Editing a minibinder against an MmcQ/YjbR family protein

The target is an MmcQ/YjbR family DNA-binding protein from Alphaproteobacteria. Its site combines aromatic side chains (Tyr29, His75, Tyr76 and Trp79) with positively charged ones (Lys39, Lys45 and Arg105), and a 64-residue binder meets it with its second and third helices.

Target sequence: MSDVNSIFERLKLLAVQAGLPEVEQSTHYGTPALKVGGKAFVSVKNDETIVLAVPIDEKERLIEMAPDIYFQTDHYRGWPSLPVRIDEISDDELKMRLVAAWRFRAPKKLAATYQG

Starting binder: SRLEELLEEAGRIFLRLARENGSDEEVTDAFEDFIERVFPLVPPEDRELAEDVLFRVHREFMAQ

Co-folded model of the target and the binder:
Amino acid sequence: MSDVNSIFERLKLLAVQAGLPEVEQSTHYGTPALKVGGKAFVSVKNDETIVLAVPIDEKERLIEMAPDIYFQTDHYRGWPSLPVRIDEISDDELKMRLVAAWRFRAPKKLAATYQG
Amino acid sequence: SRLEELLEEAGRIFLRLARENGSDEEVTDAFEDFIERVFPLVPPEDRELAEDVLFRVHREFMAQ
Repeated sequence: MSDVNSIFERLKLLAVQAGLPEVEQSTHYGTPALKVGGKAFVSVKNDETIVLAVPIDEKERLIEMAPDIYFQTDHYRGWPSLPVRIDEISDDELKMRLVAAWRFRAPKKLAATYQG
Repeated sequence: SRLEELLEEAGRIFLRLARENGSDEEVTDAFEDFIERVFPLVPPEDRELAEDVLFRVHREFMAQ
């Protein structure tokens, strides 16, 4: 079972590999998080779960496509936040999700410069 | 509990003020910032409860 620190290191590495600019290491509601423009786009909820920033209308599609990876609880209903089972998601898919989350939270001028 | 009641009241007040000129997205964004500011004031052992309470308050507010 991965621990929170190793999960956060995995997220940081994937963000670097994707070339995401202006990523800040921080906390979000007391958990390790990556932020852009002061907004968290991913955080490590616990040793099993990360939470990604995802537009509300996209959450249902992701859960439908891969319910063993993406899920929802009433806690996150109505929020642009999606729980992810960290041990079920591949590095390739997680990298794509980190790019999408970063684009979602980044200031529009910054997002327009990214050639990902 | 007293913490739960305080968080409920503070959260409802904040949401009512944010709603005055905000879209659903703007209200939710402002409330995320509010929660970020409150969390350091909450003892670590109570943070899961605080999150649950504040997320519930938001969910109930947005459902009306």

All structures and binding outcomes here come from computation, not experiment. Each design makes a single edit to the best binder so far, called the incumbent.

Problem: Design 1 makes the edit H58F in the binder's third helix, where His58 lies against the target's Trp79 and hydrogen-bonds to it. What does a nonpolar ring do here?

Solution: The modelled interaction is essentially unchanged, and the incumbent stays. Phe58 keeps the Trp79 contact without the hydrogen bond, while the binder's Thr28 shifts from Trp79 to Pro80. Small gains at the target's Tyr29 and His75 may offset the missing bond.

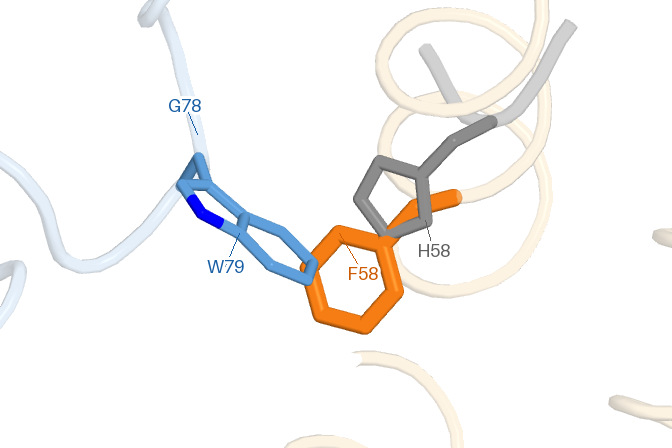
H58F beside the target's Gly78 and Trp79, with the old side chain gray, the new one orange and target residues blue. The close-ups each come from a single predicted structure, whose polar contacts are dashed; the text follows the consensus of the predictions, so the two can differ.

Problem: Design 2 tries F55L, also in the third helix. Phe55 nestles among the target's Tyr29, His75, Tyr76 and Trp79. How does a smaller hydrophobic residue compare?

Solution: Predicted binding holds level, so the edit is set aside. Leu55 reaches all of these except Tyr29, which the binder's Glu51 now touches. Leucine seems to suffice in this setting.

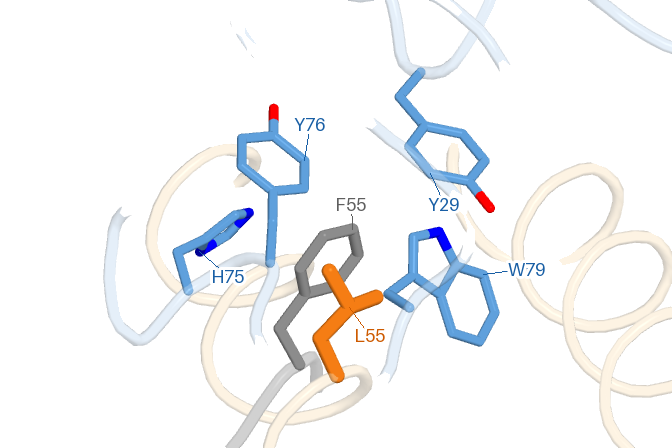
F55L with the target's Tyr29, His75, Tyr76 and Trp79.

Problem: The binder's Arg59, in the third helix, hydrogen-bonds to the backbone of the target's Asp74. What follows from R59Q in design 3?

Solution: The modelled interaction hardly moves, and arginine stays. Gln59 bonds to the backbone of Asp74, His75 and Arg77, suggesting that a neutral amide can stand in for the charged group here.

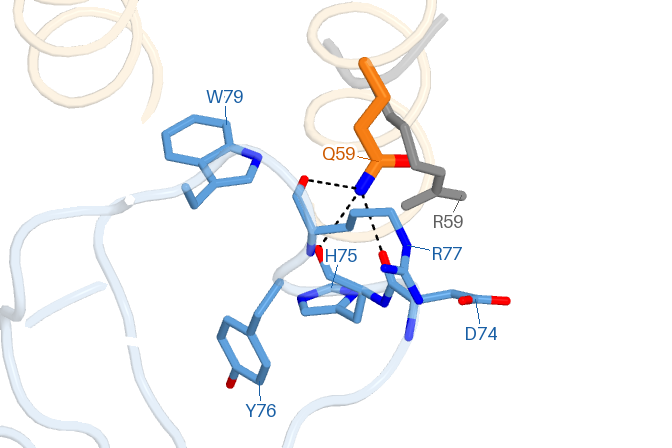
R59Q with the target's Asp74, His75, Tyr76, Arg77 and Trp79.

Problem: In the binder's second helix, Phe39 rests on the target's Tyr29. How does design 4 fare with F39M, which swaps the ring for a flexible chain?

Solution: The modelled interaction gets stronger, and this design becomes the incumbent. Met39 still meets Tyr29, but its neighbors rearrange. The binder's Glu51 gains contact with Tyr29 as Glu36 and Phe55 lose it, Glu48 takes over Glu51's salt bridge to the target's Lys45, and Thr28 reaches Pro80. Methionine's flexibility may let the helices settle more comfortably.

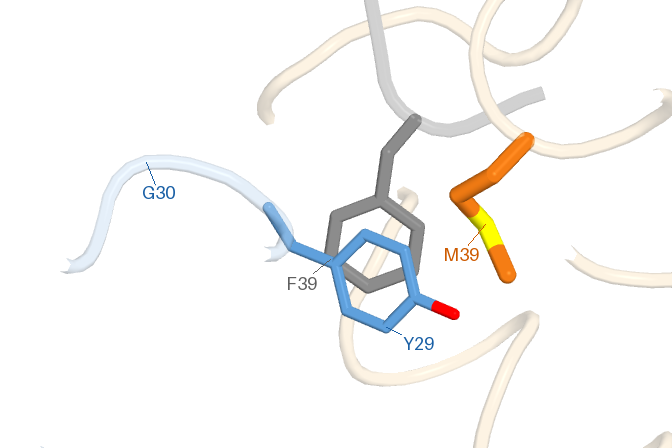
F39M beside the target's Tyr29 and Gly30.

Problem: Design 5 introduces E51Q in the third helix. Glu51 touches the target's Tyr29 and His75 and hydrogen-bonds to the latter. What happens when the shape stays but the charge goes?

Solution: The modelled interaction gets far weaker, and the edit is dropped. The binder can no longer be placed reliably, so new contacts cannot be read. The carboxylate is probably a better partner for His75 than an amide, and may also benefit from the target's nearby Lys45.

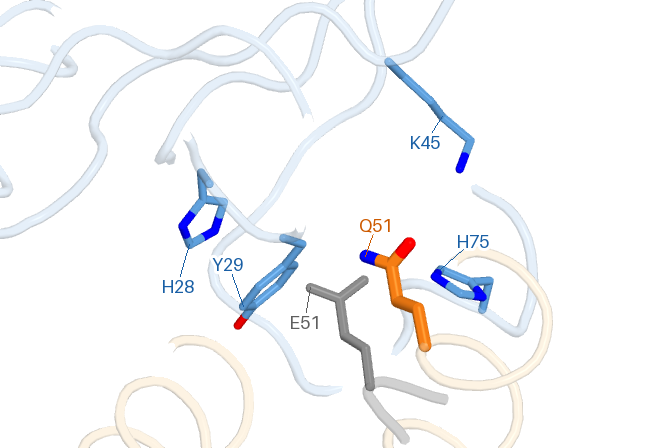
E51Q with the target's His28, Tyr29, Lys45 and His75.

Problem: The binder's Glu32, in the second helix, lies on the target's Trp79 and forms a salt bridge with Arg105. What is the effect of E32K in design 6?

Solution: Predicted binding weakens sharply, so the incumbent stands. No dependable arrangement of the complex emerges. A likely cause is that lysine brings a positive charge close to Arg105, turning attraction into repulsion.

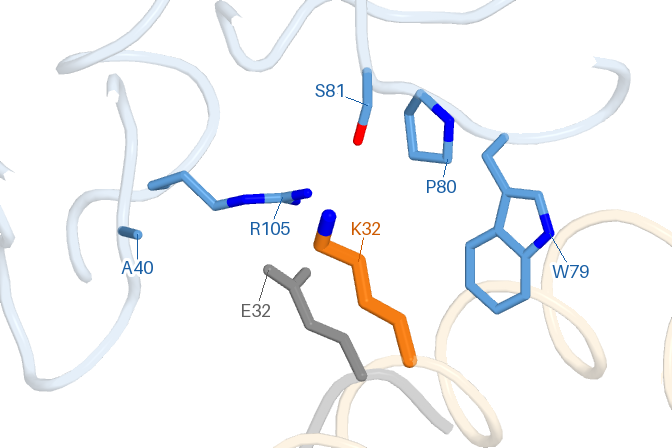
E32K with the target's Ala40, Trp79, Pro80, Ser81 and Arg105.

Problem: Design 7 replaces that same Glu32, with its Trp79 contact and Arg105 salt bridge, through E32W. What does a large aromatic group do here?

Solution: It makes the modelled interaction stronger, giving a new incumbent with both Met39 and Trp32. The indole ring spreads across the target's Ala53, Trp79, Pro80, Phe104 and Arg105. Covering this largely hydrophobic patch apparently outweighs the salt bridge. The trouble with lysine therefore seems to go beyond the mere loss of an acid.

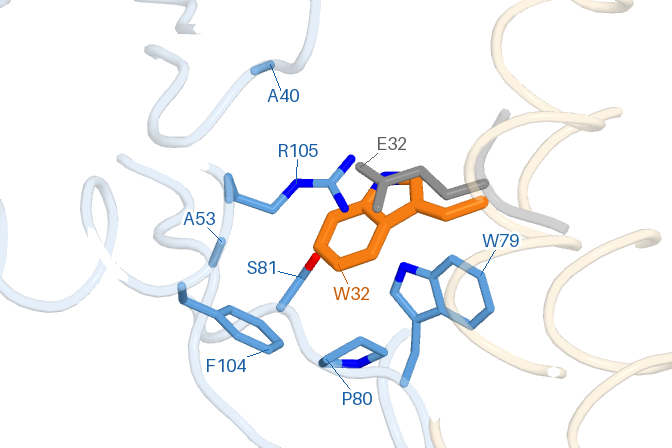
E32W with the target's Ala40, Ala53, Trp79, Pro80, Ser81, Phe104 and Arg105.

Problem: The binder's Ile35, in the second helix, presses against the target's Trp79. How does I35M perform in design 8?

Solution: The modelled interaction gets weaker, and isoleucine is kept. Met35 also touches Trp79, so the contacts do not explain the difference. Perhaps the stiffer, branched side chain fits the ring more snugly.

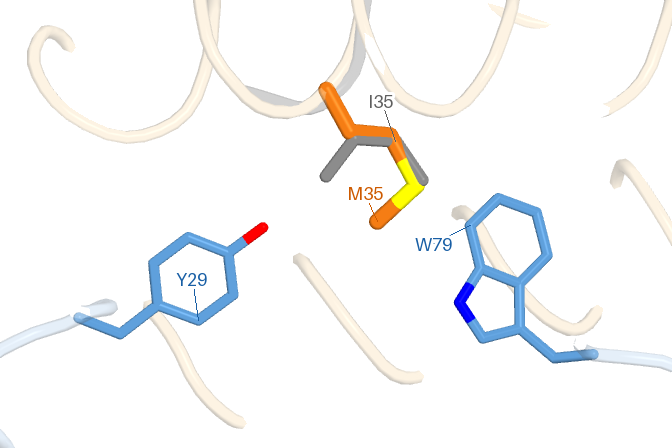
I35M beside the target's Tyr29 and Trp79.

Problem: Design 9 applies F55L to the present incumbent, in which Phe55 contacts the target's His75, Tyr76 and Trp79. What does leucine do in this setting?

Solution: The modelled interaction is much weaker, and Phe55 stays. Leu55 touches the same residues, though the binder's Arg59 loses a hydrogen bond to the backbone of the target's Arg77. This edit was neutral before Met39 and Trp32 arrived, so the revised interface may depend more on the ring's bulk.

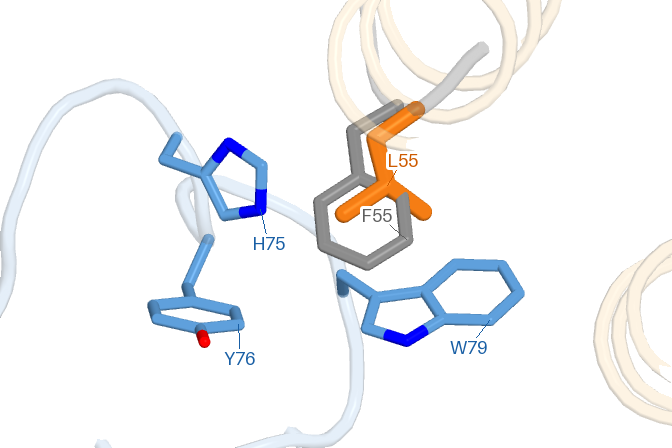
F55L with the target's His75, Tyr76 and Trp79.

Problem: Glu36, in the binder's second helix, now only grazes the target's His28, Tyr29 and Ala40. What comes of E36K in design 10?

Solution: The modelled interaction becomes far weaker, and the edit is discarded. The position of the binder is left uncertain. Such light contacts cannot account for this, but charge might, since the target's Lys39 and Arg105 are nearby and could repel a lysine.

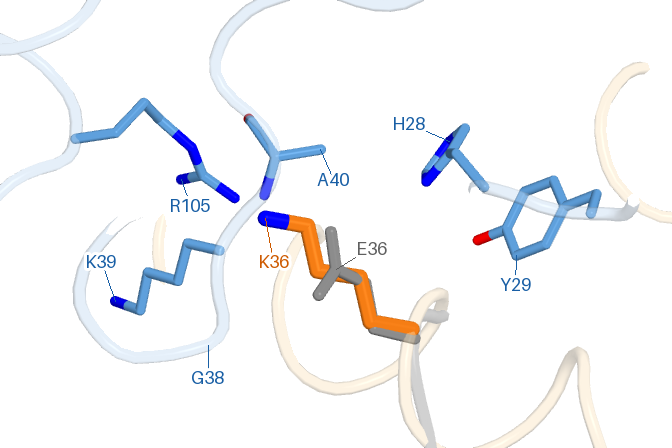
E36K overlaid on the incumbent's pose, with the target's His28, Tyr29, Gly38, Lys39, Ala40 and Arg105.

Problem: Design 11 makes the edit F55Y, adding a hydroxyl to the binder ring that sits against the target's His75, Tyr76 and Trp79. How does the site respond?

Solution: Predicted binding is much weaker, and the incumbent remains. With no trustworthy placement to inspect, the reason is tentative: the hydroxyl may crowd the pocket or be buried without a partner.

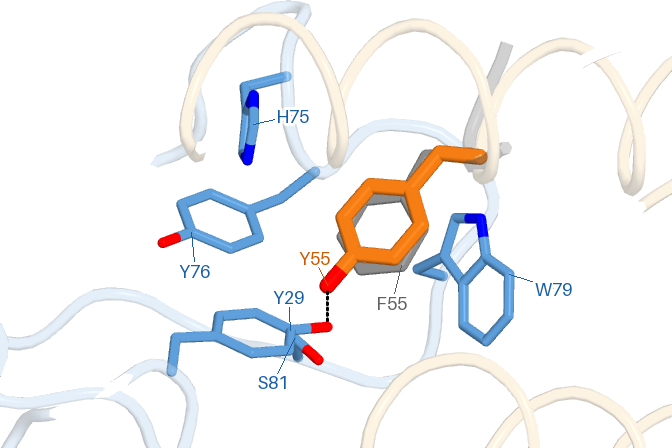
F55Y with the target's Tyr29, His75, Tyr76, Trp79 and Ser81.

Problem: The binder's Asp29, in the second helix, forms salt bridges with the target's Lys39 and Arg105. What does D29Y do in design 12?

Solution: It leaves the modelled interaction far weaker and is not kept. The new tyrosine meets the target's Pro80 and Phe104 and hydrogen-bonds to the backbone of Ile56. However, both salt bridges vanish, and the binder's Arg59 loses its hold on Arg77. The added packing apparently cannot repay these losses.

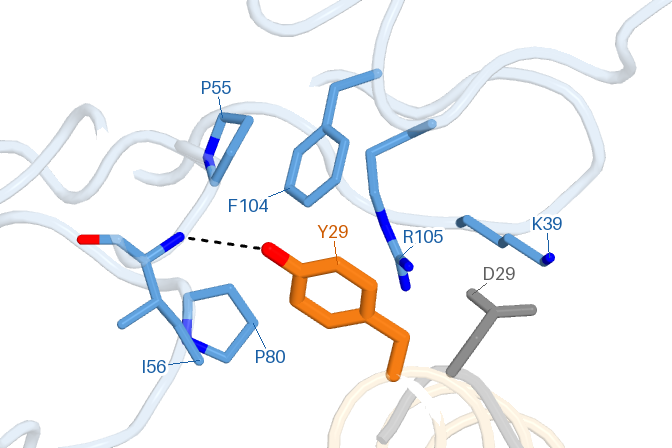
D29Y with the target's Lys39, Pro55, Ile56, Pro80, Phe104 and Arg105.

Problem: In the incumbent, Arg59 hydrogen-bonds to the backbone of the target's Asp74 and Arg77, and lies along Arg77. How does design 13 fare with R59Y?

Solution: The modelled interaction is about the same, so the incumbent holds. Tyr59 gives up the hydrogen bonds and rests on Arg77 and Gly78. A flat ring against this loop seems a fair exchange.

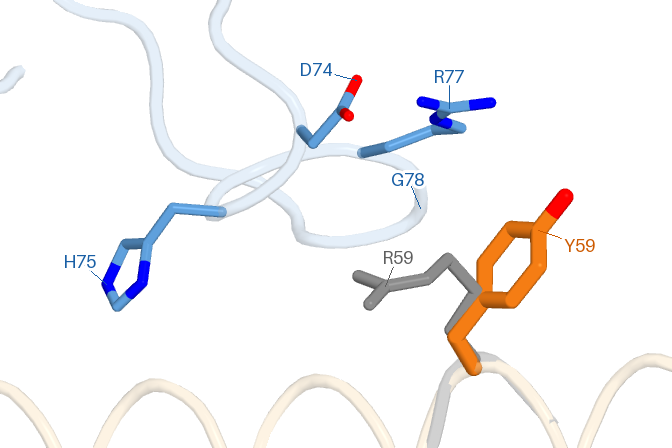
R59Y with the target's Asp74, His75, Arg77 and Gly78.

Problem: Design 14 applies R59Q to that same arginine, with its backbone bonds and its contact along the target's Arg77. What does glutamine do now?

Solution: The modelled interaction gets much weaker, no convincing complex is found, and the edit is dropped. Glutamine was tolerated in the starting binder, where Arg59 did not lie along Arg77. The position may now need a side chain large enough to cover that residue.

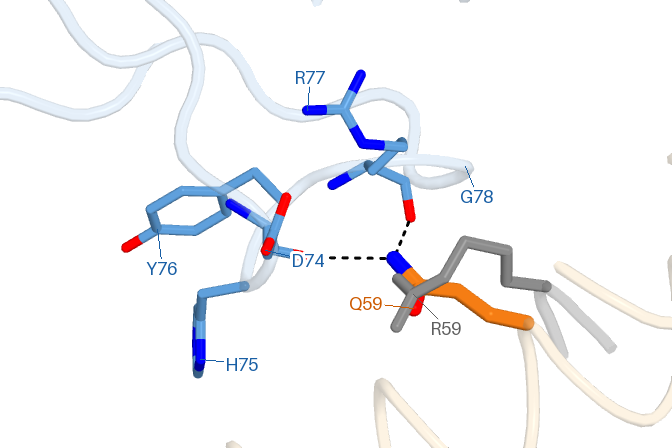
R59Q with the target's Asp74, His75, Tyr76, Arg77 and Gly78.

Problem: Design 15 tries R59F, replacing the binder's link to the target's Asp74 and Arg77 with a wholly nonpolar side chain. What is the result?

Solution: There is no appreciable change in predicted binding, and Arg59 is retained. Like tyrosine, Phe59 lies on Arg77 and Gly78. This suggests that the ring does the work and the hydroxyl adds little.

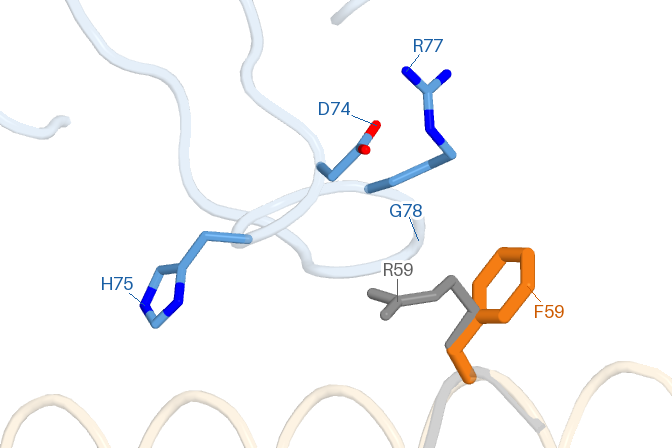
R59F with the target's Asp74, His75, Arg77 and Gly78.

Problem: The incumbent's His58 touches the target's Trp79 without hydrogen-bonding to it. What does H58F do in design 16?

Solution: The modelled interaction gets stronger, and this design takes over as incumbent. Phe58 sits against Trp79, while the binder's Thr28 loses contact with that ring. Unlike in design 1, there is no hydrogen bond to give up, which may let the more hydrophobic side chain pay off.

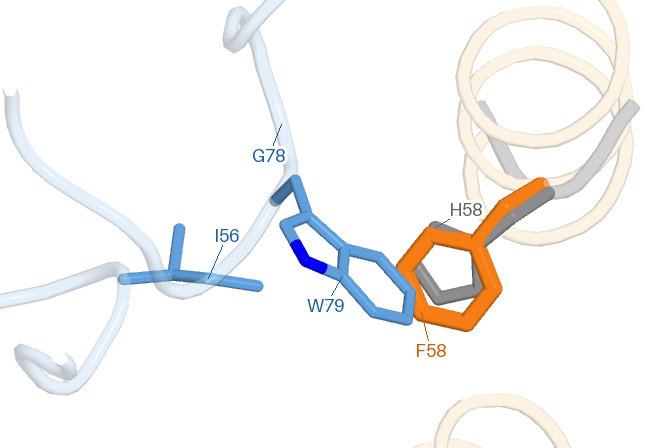
H58F with the target's Ile56, Gly78 and Trp79.

The best binder overall is design 16, carrying F39M, E32W and H58F. Its modelled interaction is far stronger than that of the start, and its interface is predicted with confidence.

Final binder: SRLEELLEEAGRIFLRLARENGSDEEVTDAFWDFIERVMPLVPPEDRELAEDVLFRVFREFMAQ

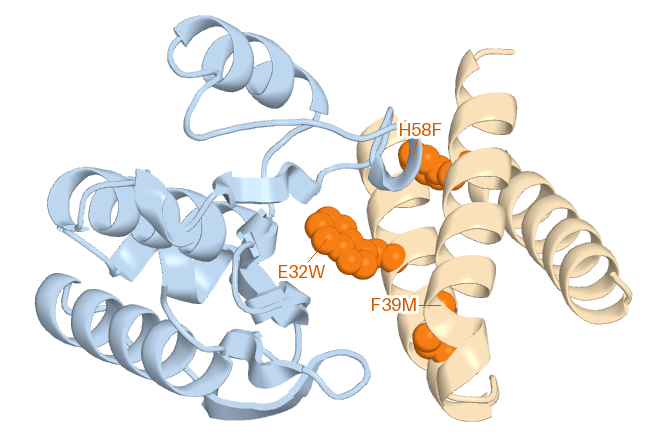
The whole final complex, with the target pale blue, the binder pale orange and side chains that differ from the start as orange spheres.

The predictions favor a hydrophobic cluster around the target's Trp79, built from the binder's Phe31, Trp32, Ile35, Phe55 and Phe58. Position 32 suits a broad ring that also reaches Pro80 and Phe104. Position 55 prefers phenylalanine to leucine or tyrosine in the improved binder, and position 35 prefers isoleucine to methionine. Flexible Met39 suits the target's Tyr29.

Around this cluster, they favor acidic binder residues: Glu51 and Asp52 at the target's His75, Glu48 at Lys45 and Glu36 at His28. Asp29 is also favored over tyrosine, although its salt bridges are absent from the final model. Position 59 accepts arginine or an aromatic ring along the target's Arg77.

The predictions argue against lysine at binder positions 32 and 36, against glutamine at 51 and, in the improved binder, against glutamine at 59. They also favor retesting edits as the interface changes, since a neutral substitution can later help or harm.